The target is a winged helix-turn-helix transcriptional regulator from Cytophagales, or possibly one domain of it: MVGQTATRFSACLLFSANALARATTAIGDAAFSRFGLSYSHAYLLSEVAVMPGATPSYLSQQLYLTPSTVTRLIEKLEQKGLVTRRPDGKNTLVYATEAGQALVPAITDAWQQNWDTFKGLLGDEEALKLTERVFKAADALSGKP

The starting binder is an 86-residue miniprotein: SLKALLKEWRKLQKKRMAAWQRHERNQRRRRSGGSGDEEEEEEEEREFRKKFRKLRKRIEAAREAAWKAAMSSSSSGNDEFFAFLF

This is the structural model for those sequences.
């Protein structure tokens, strides 16, 4: 086993969190690239498929994304024919199309492969502990959108 | 359970879609002089919004509970973690 040369920035939380985000994003986006989706689009589609009629505000809260980012993700998915929107007064309700629903099993499989990749690289117990610590930290350091 | 609450959500959504279809039909008929039905339809929509708001809170609480259970399991965290996601 060959260790990596430590950077002097590794003790900085800001540096290390962003390095982790880039690494996990690269793995996630690779898993979803065959669908023409980033991981963020996959998370949004999957949530809408599970809870049809979700609002952008609810999606922003659940995905820890800004409202403008959620709107951009919805617009892309709509362009791809994977979701539709229905007005409801001042709100918008988001639904998965038949094509969007059909992708969900493949998205689930890609998530399983991602999780297996993370476990293989980090170890089963560490992958789970890291997920818990990272999410708790993210929640503590930010208000929900 | 979380699965049961999500099933309830989808069921409620189907009822709401059926109500929208009834309202659309009634609206076409009202072009020839109906009244009162529109106020009842608006109240029905307000009741749906209340039900969805309450059910959303229950789902959020159930997801929090499922996450905590998945994170506290040291012997089978993989299966419990993935079950929490889906």
């Amino acid at each position: 086993m060959v260790g990596q040369t430590a950077t002097r920035f590794s003790a900085c939380l800001l540096f290390s969190a962003n390095a982790l985000a880039r690494a996990t994003t690269a793995i996630g986006d690779a898993a979803f690239s065959r669908f023409g989706l980033s991981y963020s689009h996959a998370y949004l589609l999957s949530e809408v498929a599970v809870m049809p009629g979700a609002t952008p505000s609810y999606l922003s809260q659940q995905l820890y994304l800004t409202p403008s980012t959620v709107t951009r993700l919805i617009e892309k998915l709509e362009q791809k024919g994977l979701v539709t929107r229905r007005p409801d007064g001042k709100n918008t309700l988001v639904y998965a199309t038949e094509a969007g629903q059909a992708l969900v099993p493949a998205i689930t499989d890609a998530w399983q492969q991602n999780w297996d990749t993370f476990k293989g690289l980090l170890g089963d117990e560490e992958a789970l502990k890291l997920t818990e610590r990272v999410f708790k930290a993210a929640d503590a350091l930010s208000g929900k959108p | 359970s979380l699965k049961a609450l999500l099933k309830e959500w989808r069921k409620l959504q189907k009822k709401r879609m059926a109500a929208w279809q009834r309202h659309e039909r009634n609206q076409r008929r009202r072009r020839s002089g109906g009244s009162g039905d529109e106020e009842e339809e608006e109240e029905e929509e307000r009741e749906f919004r209340k039900k969805f708001r309450k059910l959303r809170k229950r789902i959020e609480a159930a997801r929090e509970a499922a996450w905590k259970a998945a994170m506290s399991s040291s012997s089978s965290g993989n299966d419990e973690f993935f079950a929490f996601l889906f």

The site has three parts. The binder's first helix lies along the target's Val50, Met51 and Pro52 and reaches the strands carrying Arg86, Asp88, Leu93 and Tyr95. Its second helix runs from the target's Asp88 past Tyr58 and Glu47 to Phe135, and its third meets a helical surface around the target's Trp111, Trp115 and Leu128. Every structure and binding effect here is a model prediction, and experiments might show otherwise. Each design is compared with the baseline, the best binder so far.

Relative to the starting baseline, asparagine in place of Arg56, histidine in place of Arg63 and proline in place of Phe86 make a poorer predicted binder. Arg56 rests against the target's Tyr58, while Arg63 pairs with its Glu47 and hydrogen-bonds to Tyr58. Neither shorter replacement holds a contact, plausibly for lack of reach. Proline keeps the target's Trp111 but loses Thr108, and the binder sits differently.

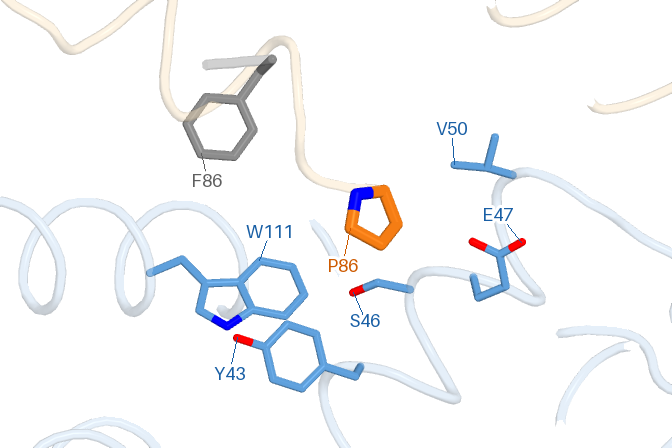
Proline in place of Phe86 near the target's Val50 and Trp111, with the old binder overlaid on the new pose, the old side chain gray, the new orange and target residues blue. Each close-up shows one of several predicted models, with close polar atoms joined by dashes; only those that persist from model to model count as bonds in the text.

For aspartate in place of Trp67, proline in place of Ser73 and alanine in place of Gly77, computed binding is far weaker, with no reliable pose. Trp67 covers the target's Glu132, Phe135 and Lys136, whereas the other two positions contribute little contact. Trading that broad ring for a small acid beside a glutamate is the likeliest cause.

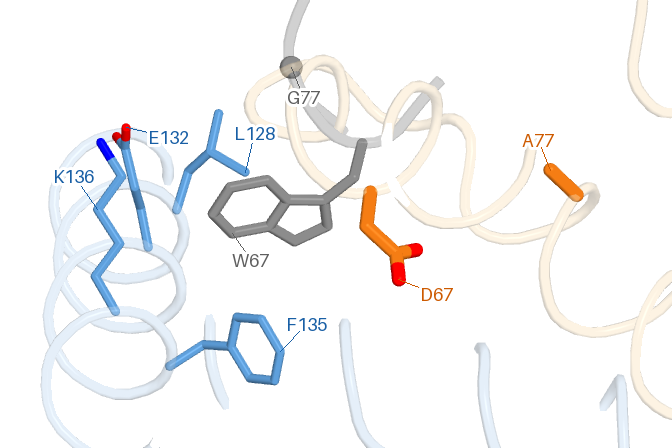
Aspartate in place of Trp67 and alanine in place of Gly77, overlaid on the earlier pose by the target's Leu128, Glu132 and Phe135.

With phenylalanine in place of Trp20, threonine in place of Asn78 and histidine in place of Phe86, the binder is expected to grip much more loosely. No dependable arrangement emerges. The original residues meet, respectively, the target's Arg86 and Leu93, its Trp115 and Lys119, and its Thr108 and Trp111. With several patches disturbed together, the loss cannot be assigned to one.

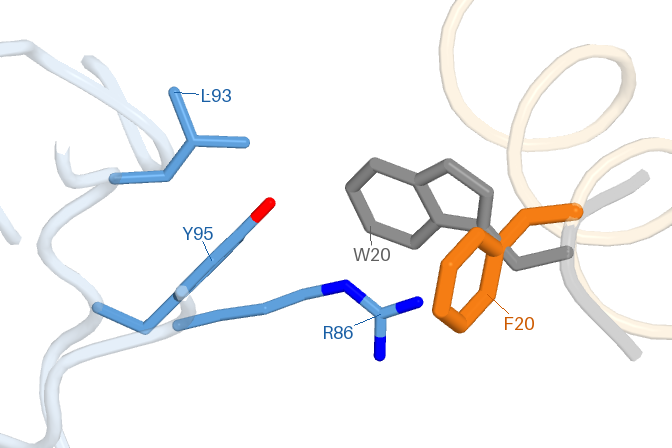
Phenylalanine in place of Trp20, overlaid on the earlier pose by the target's Arg86, Leu93 and Tyr95.

The predicted verdict on methionine in place of Trp20, glutamate in place of Asn78 and histidine in place of Phe82 is essentially unchanged binding. Methionine still lies against the target's Arg86 and Leu93. Glutamate gives up a hydrogen bond to the target's Trp115, and histidine moves onto that ring from Thr108, Trp111 and Gln112. New contacts along the first helix, including a salt bridge from Glu24 to the target's Arg86, may compensate.

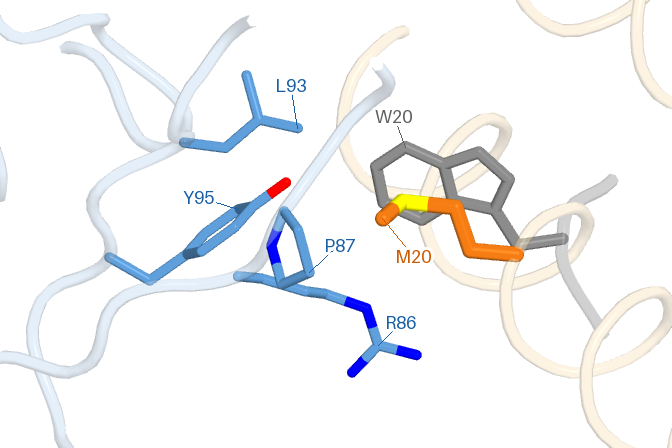
Methionine in place of Trp20, with the target's Arg86, Pro87, Leu93 and Tyr95.

Methionine in place of Trp20, now with leucine in place of Glu60 and serine in place of Gly77, probably binds far more loosely than the baseline. The complex cannot be modelled with confidence. Since the same methionine was just tolerated, suspicion falls on its companions. Glu60 only grazes the target's Tyr58, Gln61 and Gln62, and Gly77 its Leu128, so the contacts explain little.

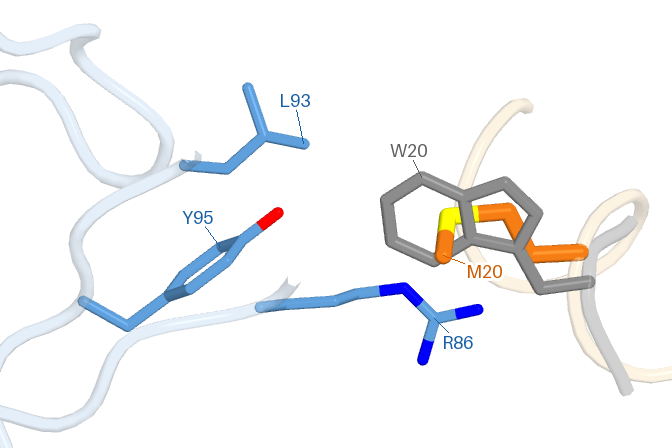
Methionine in place of Trp20, overlaid on the earlier pose beside the target's Arg86, Leu93 and Tyr95.

Isoleucine in place of Leu6, glycine in place of Ala70 and tyrosine in place of Phe82 make a much poorer predicted binder, without a settled pose. Leu6 fits against the target's Val50 and Met51, and Phe82 against its Thr108, Trp111 and Gln112. Altered branching or an added hydroxyl could spoil those fits, and glycine may loosen the second helix.

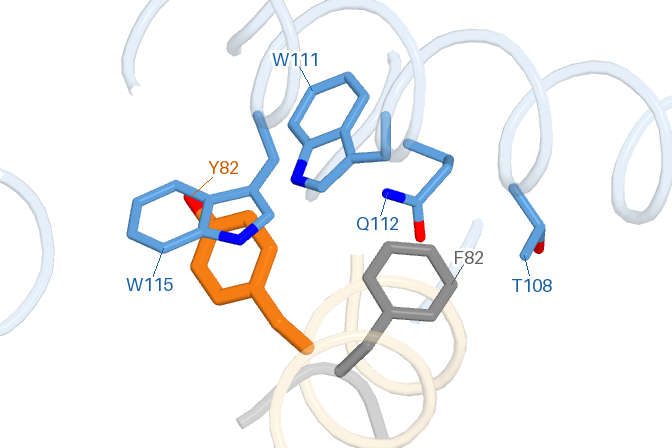
Tyrosine in place of Phe82, with the target's Thr108, Trp111, Gln112 and Trp115.

Calculation on methionine in place of Leu6, arginine in place of Met71 and phenylalanine in place of Gly77 gives far weaker binding and an uncertain placement. Met71 lies on the target's Leu128 and Glu132, so arginine brings charge to a partly nonpolar patch. A ring at position 77 might crowd the same leucine, and the Leu6 contact changes too.

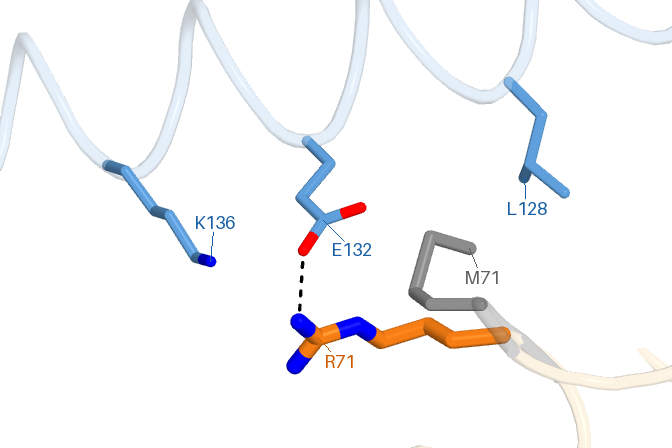
Arginine in place of Met71, with the target's Leu128, Glu132 and Lys136.

Once there is tryptophan in place of Arg16, lysine in place of Arg49 and alanine in place of Phe86, the modelled grip is much looser, and no convincing pose remains. Both arginines form salt bridges with the target's Asp88. Tryptophan removes one charge, and lysine keeps the other with different reach and geometry. Alanine also strips away the ring facing the target's Trp111.

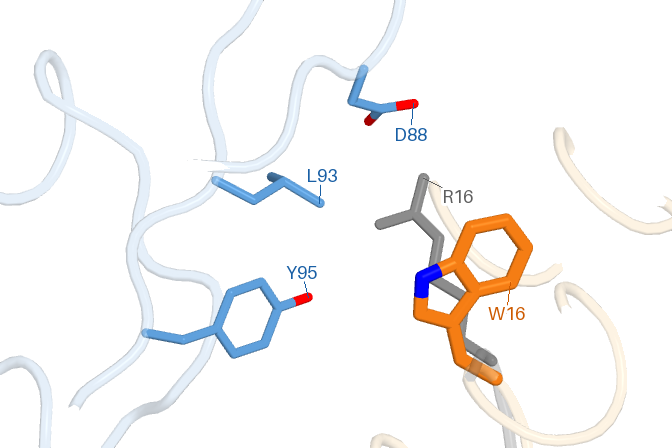
Tryptophan in place of Arg16, overlaid on the earlier pose near the target's Asp88, Leu93 and Tyr95.

For serine in place of Gln13, phenylalanine in place of Trp20 and glutamine in place of Leu85, the predicted verdict is improved binding. Serine keeps the hydrogen bond to the backbone of the target's Pro52 but relinquishes Tyr95. Phenylalanine lies against the target's Arg86, Leu93 and now Asp88, while position 85 has no lasting contact before or after. Arg16 gains the target's Leu93 and Glu24 pairs with its Arg86, although Phe81 leaves its Leu128.

Smaller side chains may let the first helix settle against the strands, but no substitution is isolated. The earlier setback involving Phe20 evidently depended on its company. All three substitutions enter the baseline.

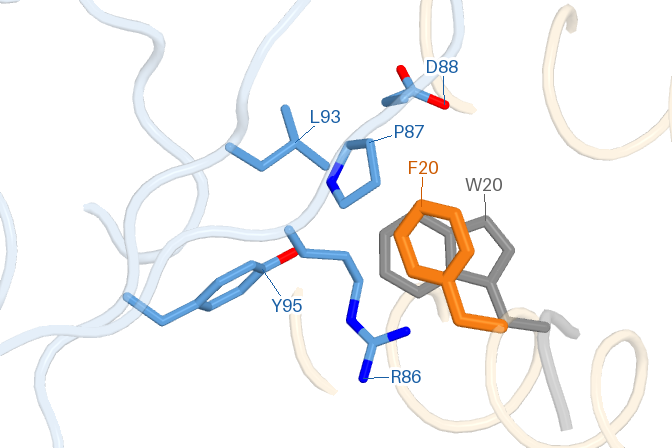
Phenylalanine in place of Trp20, with the target's Arg86, Asp88, Leu93 and Tyr95.

Isoleucine in place of Arg49, methionine in place of Glu60 and asparagine in place of Asp79 probably bind far more loosely than this new baseline, leaving the pose unresolved. Arg49 pairs with the target's Asp88, Glu60 now lies on its Tyr58 and hydrogen-bonds to Gln61, and Asp79 pairs with its Lys119 while close to Asp116. Neutralizing all three may sacrifice more attraction than it relieves repulsion.

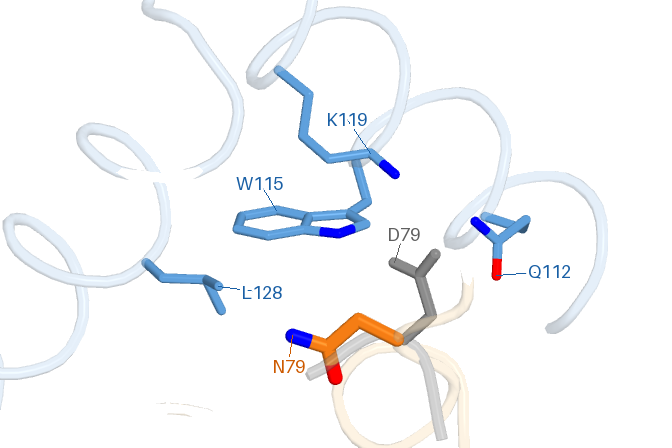
Asparagine in place of Asp79, with the target's Trp115, Lys119 and Leu128.

Relative to the baseline, glutamate in place of Arg10, histidine in place of Arg16 and arginine in place of Met71 make a poorer predicted binder. Glutamate loses the target's Pro52, and histidine exchanges its Asp88 and Leu93 for Pro52 and Tyr95. The binder shifts, drawing Leu6 and Trp9 off the target's Met51 and Trp9 toward its Ala49 and Val50. Arg71 gains a salt bridge to the target's Glu132 but loses Leu128, and that gain apparently cannot offset the losses.

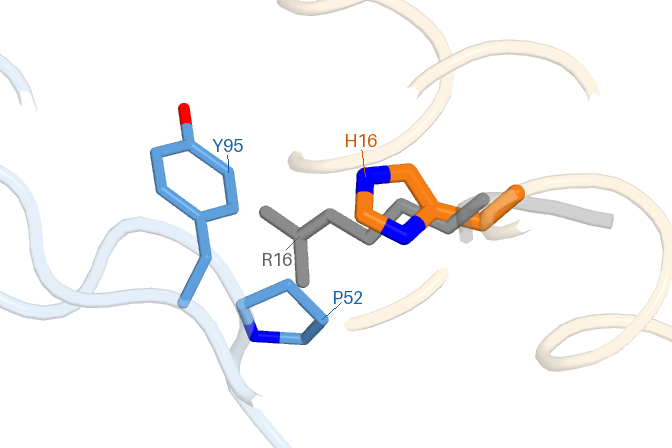
Histidine in place of Arg16 by the target's Pro52 and Tyr95, with the old binder overlaid on the new pose.

For lysine in place of Arg10, methionine in place of Glu45 and glutamate in place of Asp79, computed binding is tighter. Lysine keeps the target's Pro52 and adds Val50. Methionine removes a negative charge beside the target's Asp88, and Glu79 sits clear of its Asp116, merely brushing Lys119 and Leu128. The salt bridges from positions 16 and 79 disappear, so relief of repulsion is a plausible, though unproven, source of the gain. All three substitutions are carried forward.

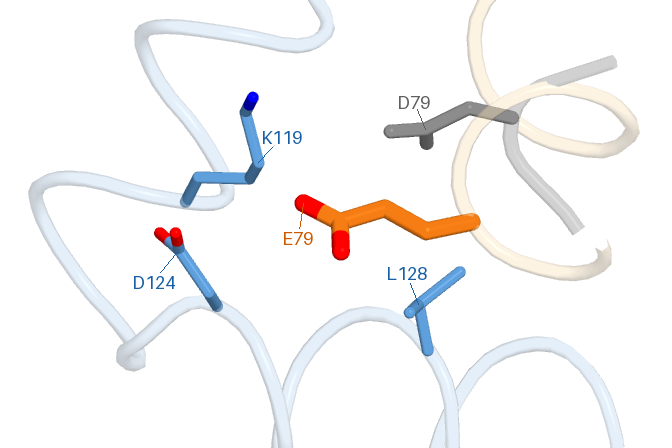
Glutamate in place of Asp79 near the target's Lys119, Asp124 and Leu128, with the old binder overlaid on the new pose.

With isoleucine in place of Arg56, valine in place of Trp67 and tyrosine in place of Phe82, the expected grip is much looser and the placement unreliable. In this baseline, Arg56 meets the target's Tyr58 and Gln61, Trp67 its Phe135, and Phe82 now its Leu128 and Thr131. The two branched replacements have less reach and favor helices poorly, while tyrosine brings a hydroxyl to a largely nonpolar contact.

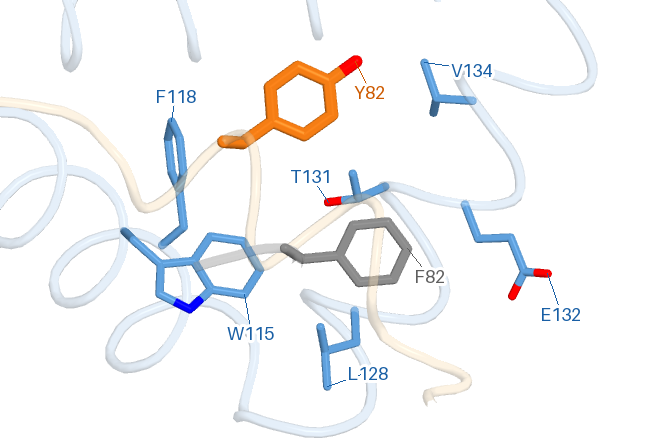
Tyrosine in place of Phe82, overlaid on the earlier pose among the target's Trp115, Leu128 and Thr131.

The modelled verdict on aspartate in place of Glu24, serine in place of Gly33 and threonine in place of Ser75 is about the same binding. The shorter acid still pairs with the target's Arg86, and loop position 33 stays off the interface. Thr75 picks up the target's Leu128 as Met17 loses its Arg86, perhaps an even exchange. The baseline stands.

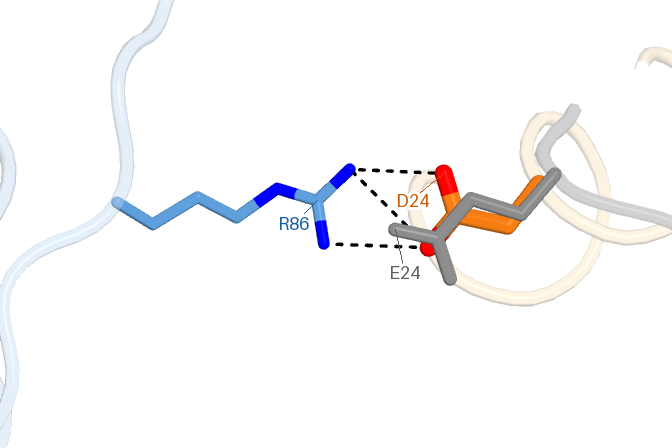
Aspartate in place of Glu24, with the target's Arg86.

Alanine in place of Lys11, glycine in place of Asn78 and glutamine in place of Phe86 give binding that is probably indistinguishable from the baseline's. Lys11 has no regular partner, and Asn78 by now only skims the target's Leu128. Glutamine retains just a light touch on the target's Thr108 and Trp111, suggesting that the terminal ring is dispensable here.

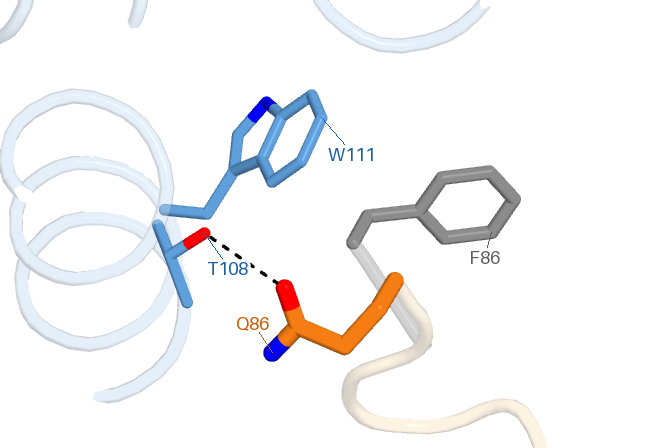
Glutamine in place of Phe86 by the target's Thr108 and Trp111, with the old binder overlaid on the new pose.

Methionine in place of Arg49, lysine in place of Glu79 and isoleucine in place of Ala83 make a far poorer predicted binder with no trustworthy pose. Methionine cannot maintain the salt bridge to the target's Asp88. Lysine may also be repelled by the target's Lys119, and isoleucine may be too bulky where alanine meets its Trp115.

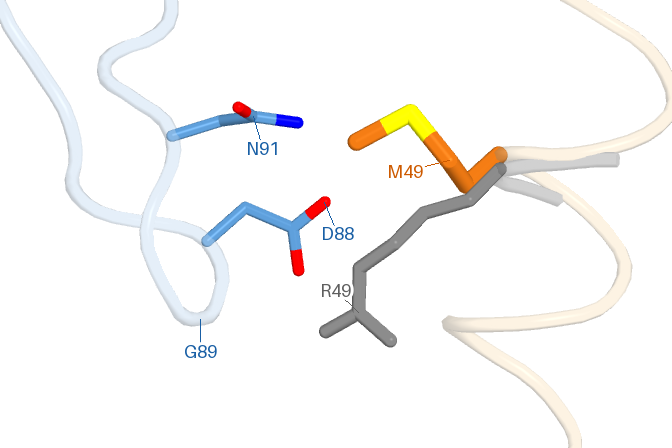
Methionine in place of Arg49, overlaid on the earlier pose near the target's Asp88, Gly89 and Asn91.

For tyrosine in place of Trp9, threonine in place of Lys10 and isoleucine in place of Arg56, computed binding is much weaker, and the binder finds no clear seat. Trp9 lies on the target's Met51 and hydrogen-bonds to its Pro52 backbone, while Lys10 spans its Val50 and Pro52. Reshaping this pair while removing the Arg56 bond to the target's Gln61 may weaken two helices' footholds at once.

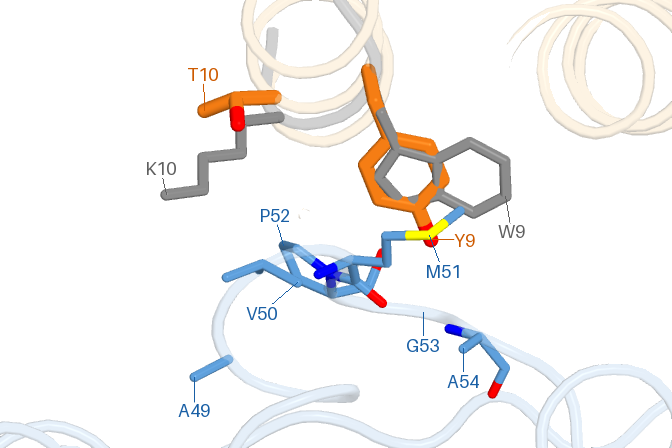
Tyrosine in place of Trp9 and threonine in place of Lys10, overlaid on the earlier pose by the target's Val50, Met51 and Pro52.

Given methionine in place of Trp9, serine in place of Phe84 and tryptophan in place of Phe86, the binder is expected to grip about as tightly as the baseline. Methionine keeps the target's Met51, but both hydrogen bonds to its Pro52 go, along with contacts from Leu6 and Lys10. Ser84 lets go of the target's Gln112. Trp86 may repay these losses by spreading across the target's Tyr43, Ser46, Thr108 and Trp111, with a backbone hydrogen bond to Thr108. The baseline is retained.

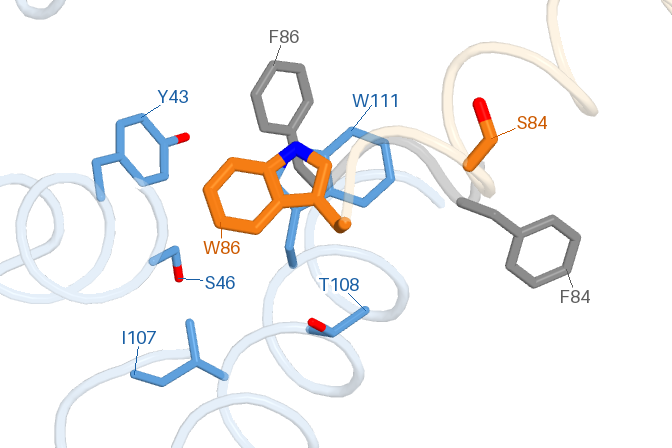
Tryptophan in place of Phe86 and serine in place of Phe84 near the target's Tyr43, Thr108 and Trp111, with the old binder overlaid on the new pose.

Lysine in place of Arg16, methionine in place of Arg49 and tyrosine in place of Ile59 probably bind far more loosely, with no secure pose. Arg16 rests on the target's Leu93 and Ile59 on its Met51, where tyrosine may not fit. Every design that replaces Arg49 fares this badly in the predictions, which implicates its salt bridge to the target's Asp88, although it is never changed alone.

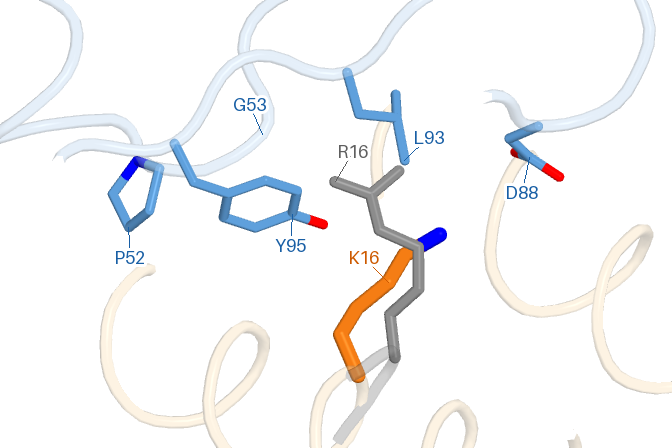
Lysine in place of Arg16, overlaid on the earlier pose by the target's Asp88, Leu93 and Tyr95.

The best design overall carries Lys10, Ser13, Phe20, Met45, Glu79 and Gln85, and is predicted to bind far better than the start, with a confidently modelled interface: SLKALLKEWKKLSKKRMAAFQRHERNQRRRRSGGSGDEEEEEEEMREFRKKFRKLRKRIEAAREAAWKAAMSSSSSGNEEFFAFQF

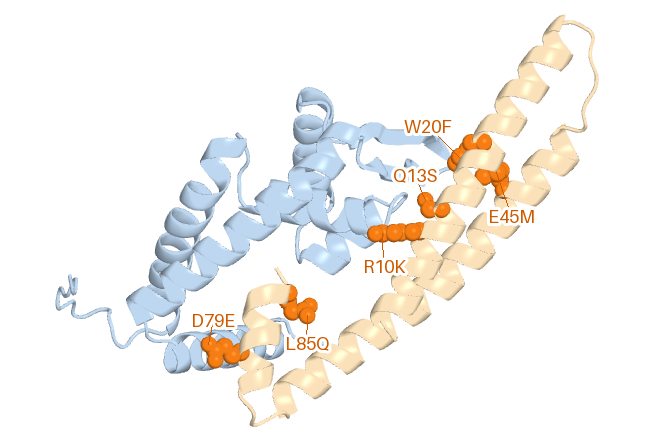
The whole final complex, with the target pale blue, the binder pale orange and side chains that differ from the start as orange spheres.

The predictions favor a first helix that fits the target's Val50 to Pro52 stretch, using Leu6, Trp9, Lys10 and Ser13, with hydrogen bonds to the Pro52 backbone. Farther along, they favor Arg16 and Phe20 against the target's Leu93, and an acid at position 24 opposite its Arg86. On the second helix, they favor Arg49 and a neutral residue at position 45 beside the target's Asp88. Long polar side chains, Arg56, Glu60 and Arg63, suit the target's Glu47, Tyr58, Gln61 and Gln62.

Nonpolar packing completes the interface: Ile59 on the target's Met51, Trp67 on its Phe135, Met71 on its Glu132, Phe82 on its Leu128 and a small Ala83 on its Trp115. The terminal residue is more forgiving. Since substitutions always come in groups, the cautions are inferences, but the predictions argue against replacing Arg49, shortening Arg56 or Trp67, making position 60 nonpolar, enlarging Gly77, putting tyrosine at position 82, or placing acids beside the target's own.